# Substitutions in a minibinder against a DUF3300 domain-containing protein

The target was a DUF3300 domain-containing protein from Chitinophagaceae.

Target sequence: MKKIMLMLMMIAGTSFAMKVQSQIRISVNIGIQPDWGPSGYNHAEYYYLPDIDVYYYVPRRQFIYLEGNNWIFAASLPSRYRYFDLYTGYKVVINDPYPYRRPGYYRSRYAGFRGRHDQDIIRDNRSREHNRGGNNRGRGRGHGRGHH

Starting binder: SMIMELGEIFKLVAALPYSLEQKIEILEKLIEELEEEKEENPDDADTIDVMIKITELFKEALEEALNANLPHVEKKGKFRDGGFVHDVNIIIEQ

All structures and effects on binding were computed from modelled interfaces rather than measured.

## Ile3Phe + Phe84Met

The binder's Ile3, in helix 1, grazed target Ile30, while Phe84, in strand 2, lay against target Ile32, Gln33, Pro34 and Arg61. This design was predicted to perform on a par with the starting baseline, which stayed in place. Phe3 made no lasting contact, but Met84 kept the same partners, perhaps because a long, flexible, nonpolar chain could cover the ring's footprint.

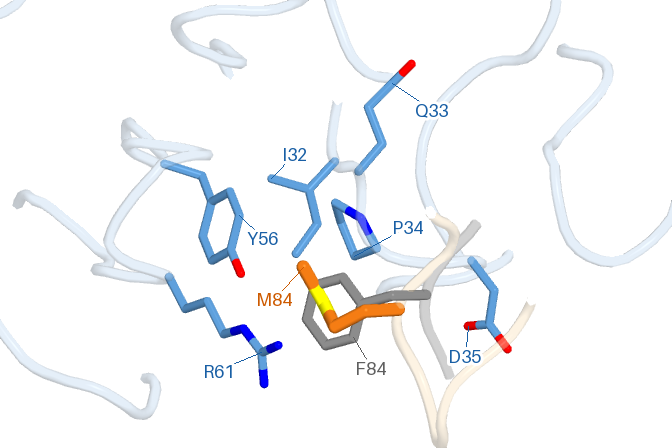
Phe84Met near target Ile32, Gln33, Pro34 and Arg61, with the old side chain gray, the new one orange and target residues blue. Here and below, any dashes link polar atoms that lie close in one sampled model; the description keeps to bonds found in a majority of the models.

## Ile26Ser

The binder's Ile26, in helix 2, rested on target Ile11 and Phe16. The variant's predicted engagement remained about steady, and the baseline stood. Serine lost both contacts, and binder Tyr18 also left Phe16, suggesting that this hydrophobic patch contributed little.

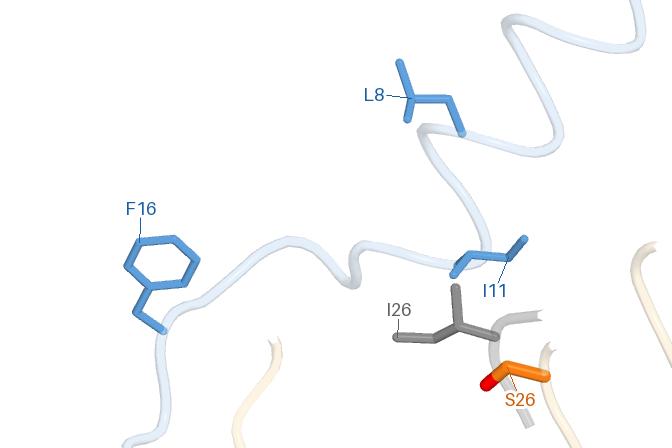
Ile26Ser beside target Leu8, Ile11 and Phe16.

## Val50Thr

Val50, in the binder's helix 3, had no consistent target partner. Taking on threonine brought no real change in predicted binding, so valine stayed. The similarly shaped Thr50 was also off the interface, which probably made its hydroxyl unimportant.

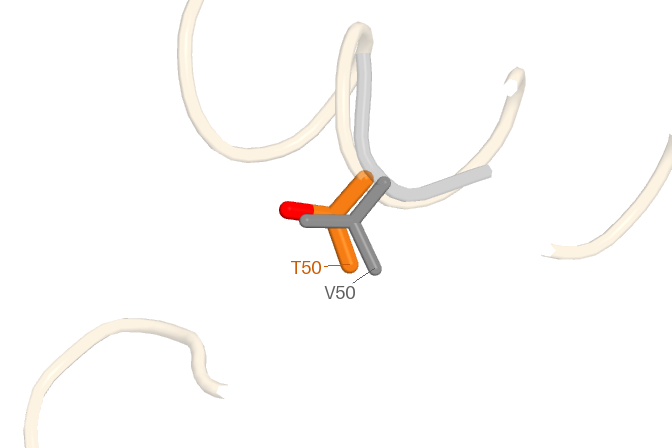
Val50Thr, with no target residue near enough to show.

## Gln94His

The binder's C-terminal Gln94 brushed target Gln23 and Ile24. After the substitution, the modelled complex was about equally stable, and the baseline was retained. His94 settled against Ile24, but a contact at a presumably mobile chain end seemed to add little.

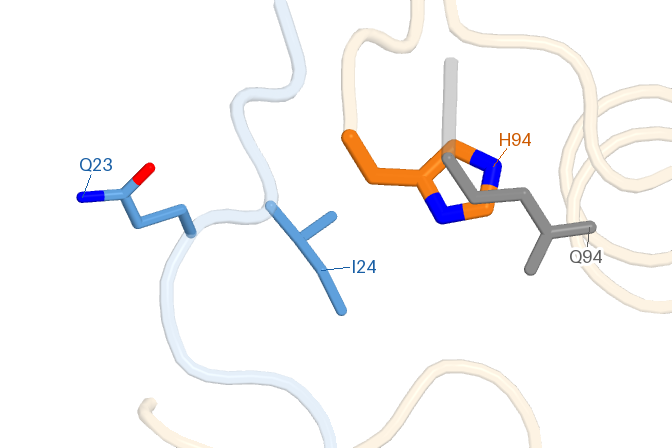
Gln94His beside target Gln23 and Ile24.

## Asp87Glu

Asp87, in the binder's strand 2, shared a backbone hydrogen bond with target Gly31. Glutamate had essentially no effect on predicted binding and was not kept. It preserved that bond and reached target Gln33, lying against it and hydrogen-bonding to it. The cost of ordering a flexible, charged chain may have offset the gain.

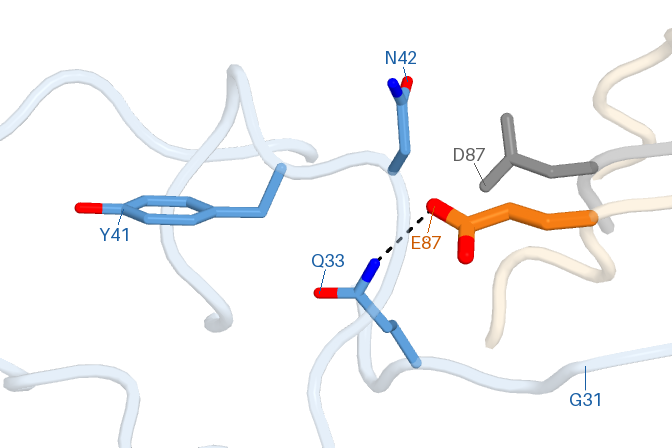
Asp87Glu near target Gly31, Gln33, Tyr41 and Asn42.

## Phe84Leu

The binder's Phe84 ring covered target Ile32, Gln33, Pro34 and Arg61. The leucine form was predicted to perform far worse than the baseline and was dropped. The binder could no longer be placed reliably on the target. Since methionine had been tolerated alongside Ile3Phe, this site probably needed a reach or shape that the shorter, branched leucine lacked.

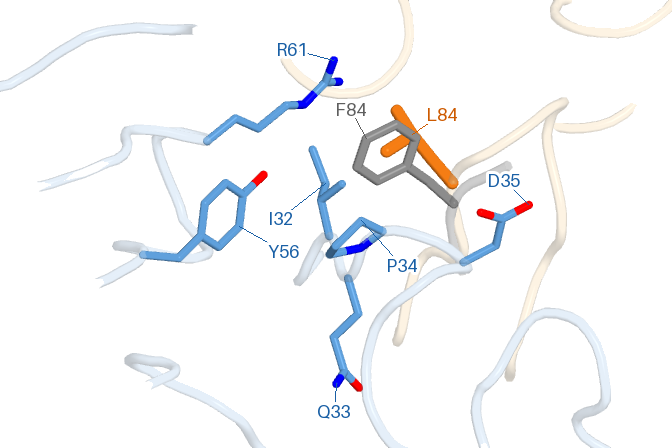
Phe84Leu near target Ile32, Gln33, Pro34 and Arg61.

## His86Tyr

His86, in the binder's strand 2, sat against target Ile32. The variant's predicted engagement intensified, and it became the baseline. Tyr86 touched both Ile30 and Ile32 of the target, while binder Met4 replaced Phe10 against Ile30. The larger, less polar ring likely covered this hydrophobic face of the target strand better.

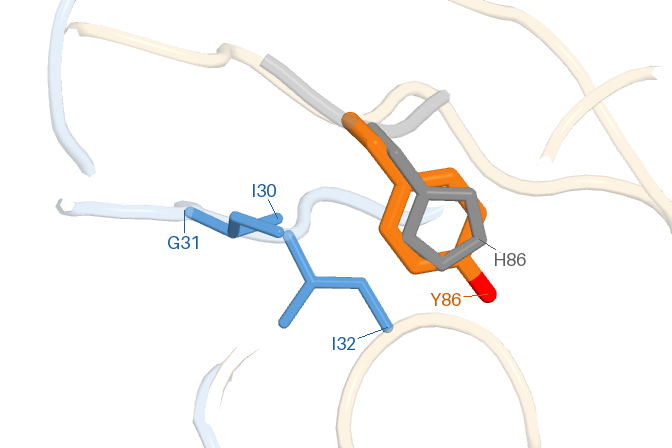
His86Tyr beside target Ile30, Gly31 and Ile32.

## Glu33Thr + Phe84Glu

The binder's Glu33, in helix 2, leaned on target Met7, and Phe84 now met target Ile32, Pro34 and Arg61. Taking on both substitutions caused a large predicted loss of binding, and neither was kept. No dependable binding arrangement emerged. A carboxylate would suit the nonpolar Ile32 and Pro34 poorly, even with Arg61 nearby, but Glu33Thr could have shared the blame.

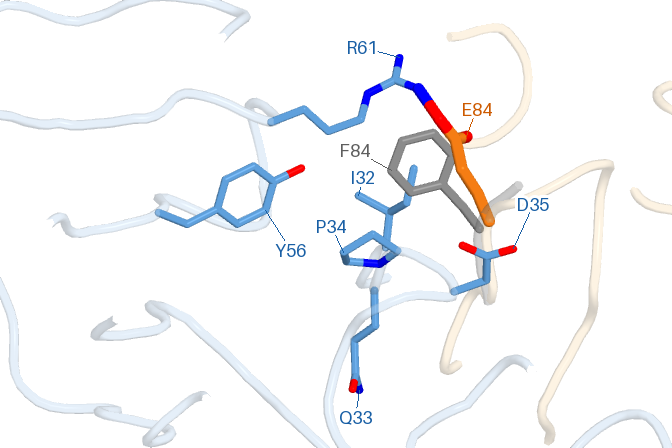
Phe84Glu near target Ile32, Gln33, Pro34 and Arg61.

## Leu34Ile

Leu34, in the binder's helix 2, pressed against target Ile4. With isoleucine, the modelled complex was less stable, so leucine stayed. Ile34 only skimmed Ile4. Binder Tyr86 and Met4 also lost target Ile30, which binder Ile3 and Phe10 picked up. Branching next to the backbone may have fitted the helix less well and disturbed the packing farther away.

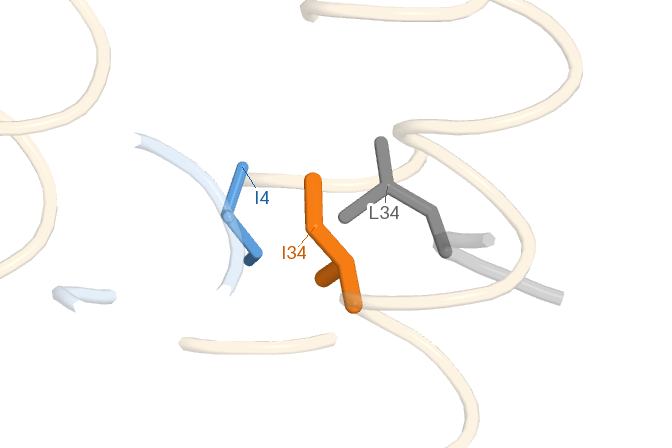
Leu34Ile beside target Ile4.

## Asp87Tyr + Ile91Ala

The binder's Asp87 and Ile91, both in strand 2, made backbone hydrogen bonds with target Gly31 and Ser27, respectively. Together the substitutions improved predicted binding and were carried forward with Tyr86 as the baseline.

Both backbone bonds survived, and Tyr87 lay against target Gln33. Binder Arg80 gained a salt bridge with target Glu129, and binder Lys11 met target Val28 as binder Ile90 left it. A broad ring might have supported Gln33 better than glutamate had, though this design alone could not divide the credit.

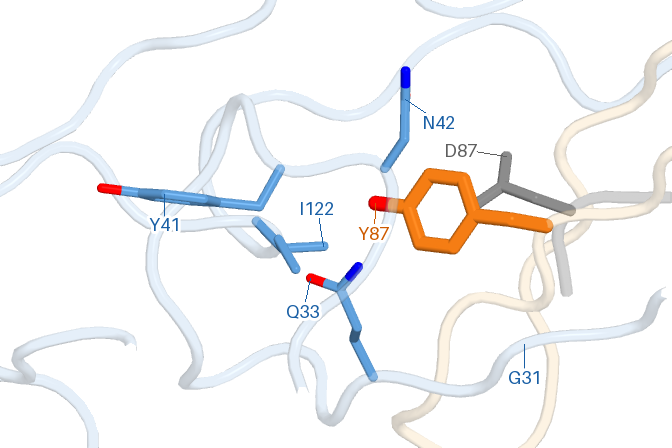
Asp87Tyr near target Gly31, Gln33, Tyr41, Asn42 and Ile122.

## Ile3Gln + Glu60Gln

The binder's Ile3 lightly touched target Ile30, while Glu60, in helix 3, had no regular target contact. This form was predicted to perform worse than the baseline and was set aside. Neither glutamine engaged the target, and binder Met4, Lys11 and Leu12 lost target Ile30, Val28 and Met5, respectively. Helix 1 may have preferred a nonpolar residue at position 3, where phenylalanine had been tolerated, but the lost charge at 60 could also have mattered.

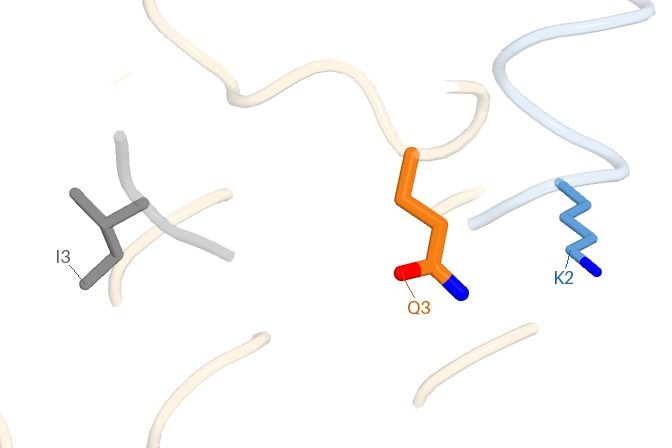
Ile3Gln near target Lys2, with the old binder overlaid on the new pose.

## Glu37Asp

Glu37, in the binder's helix 2, made glancing contact with target Lys3. Predicted engagement held roughly steady, leaving the baseline unchanged. Asp37 brushed target Lys3 and Ile4, and binder Glu33 gained contact with Ile4. Keeping the charge at such a marginal site probably made the shortening harmless.

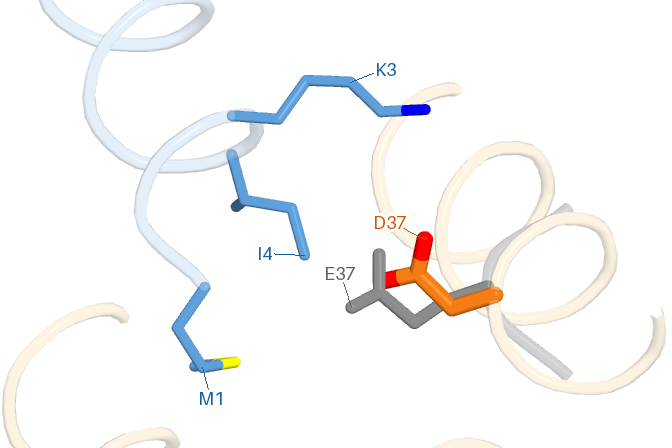
Glu37Asp near target Met1, Lys3 and Ile4.

## Ser19Gln + Lys76Thr

Ser19, in a binder loop, skimmed target Lys19 and Gln21, whereas Lys76, in strand 1, had no persistent partner. Adopting the pair made little difference to predicted binding, and neither was retained. Gln19 lost touch with the target, while Thr76 hydrogen-bonded to the backbone of target Asn136. Binder Glu5 left target Met1, and binder Tyr18 lost its hydrogen bond to target Ala12. These changes may have cancelled out, or each may have been minor.

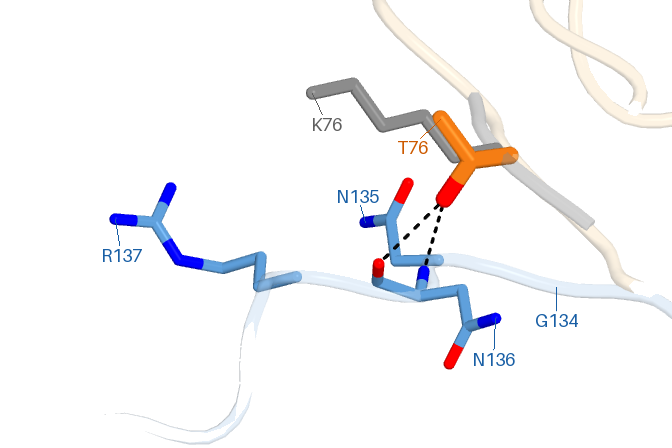
Lys76Thr near target Gly134, Asn135, Asn136 and Arg137.

## Lys29Gln + Lys76Pro

The binder's Lys29, in helix 2, lay along target Ile11, and Lys76 had no stable contact. Following these substitutions, the modelled complex was far less stable, and the baseline stood.

Gln29 met target Met7 instead, while Pro76 remained off the interface. Contacts shifted elsewhere too, with binder Met4 and Lys11 losing target Ile30 and Val28. Proline lacks a backbone NH and could have distorted strand 1 where threonine had not, although the effect of Lys29Gln could not be separated out.

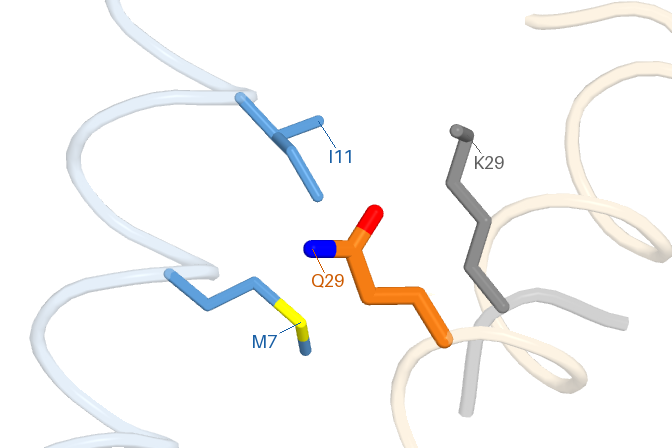
Lys29Gln beside target Met7 and Ile11.

## Val13Ile

Val13, in the binder's helix 1, rested against target Leu8. Isoleucine had no appreciable effect on predicted binding, so valine stayed. Despite its extra carbon, Ile13 only grazed Leu8, and binder Leu12 lost target Met5. The exact fit along this target helix apparently mattered little.

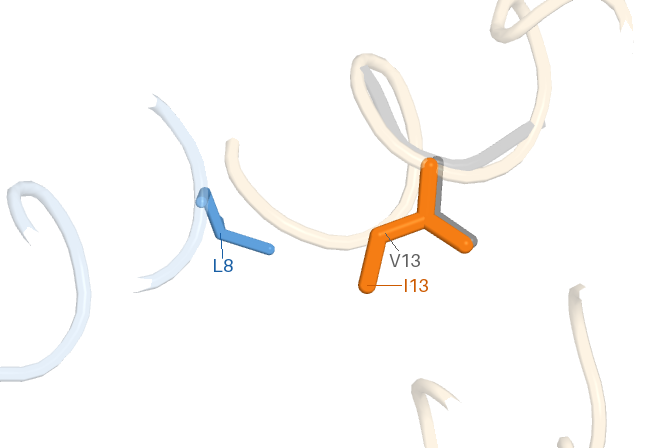
Val13Ile beside target Leu8.

## Tyr87Asp

The binder's Tyr87 held a backbone hydrogen bond to target Gly31 and lay against target Gln33. The aspartate form was predicted to perform far worse than the baseline and was discarded. The binder shifted, Asp87 lost consistent contact, and binder Glu5, Ile9 and Lys11 left target Met1, Met5 and Val28, respectively.

This reversion isolated tyrosine's importance when Ala91 was present. Aspartate had supported strand pairing alongside Ile91, so the strand may have needed at least one good sheet-forming residue at these two positions. Nothing showed that Ala91 helped by itself.

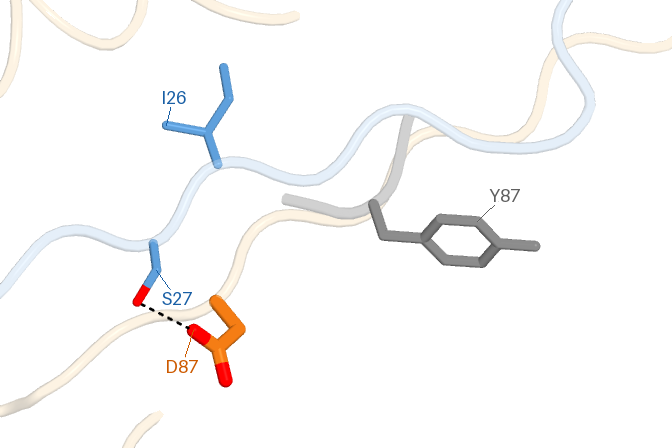
Tyr87Asp near target Ile26 and Ser27, with the old binder overlaid on the new pose.

## What the target wanted from a binder

The best design carried His86Tyr + Asp87Tyr + Ile91Ala. It was predicted to bind far better than the start, with a confidently modelled interface.

Final binder: SMIMELGEIFKLVAALPYSLEQKIEILEKLIEELEEEKEENPDDADTIDVMIKITELFKEALEEALNANLPHVEKKGKFRDGGFVYYVNIAIEQ

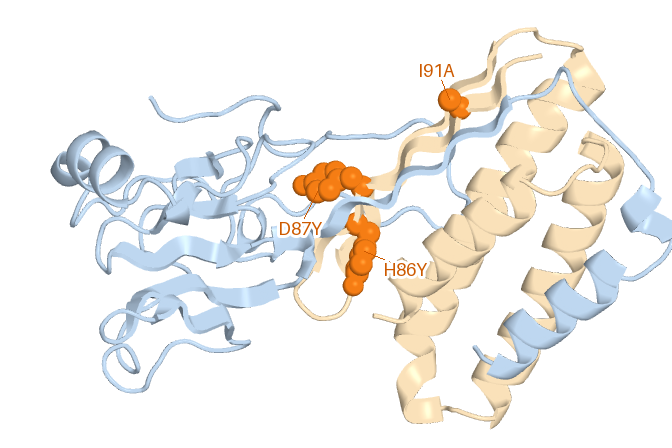
The final complex, with the target pale blue, the binder pale orange and the substituted side chains as orange spheres.

The predictions favored a binder strand whose backbone paired with the target's, through binder positions 85, 87, 89, 91 and 93 opposite target Gln33, Gly31, Asn29, Ser27 and Arg25. The side chains that mattered most clustered at one end: phenylalanine, or possibly methionine, at 84 against target Ile32, Pro34 and Arg61, tyrosine at 86 over target Ile30 and Ile32, and tyrosine at 87 against target Gln33.

The binder's helices supplied nonpolar cover, with Met4, Phe10 and Phe58 on the target strand and Ile9 on the target's N-terminal helix, though these were never varied. Leucine was preferred to isoleucine at binder position 34, while positions 13, 26, 37, 50 and 94 tolerated the substitutions tried without gaining from them.

The predictions argued most clearly against leucine at binder position 84 and aspartate at 87 alongside Ala91. Glutamate at 84, proline at 76 and glutamine at 3 also looked risky, but each was tested only in a pair.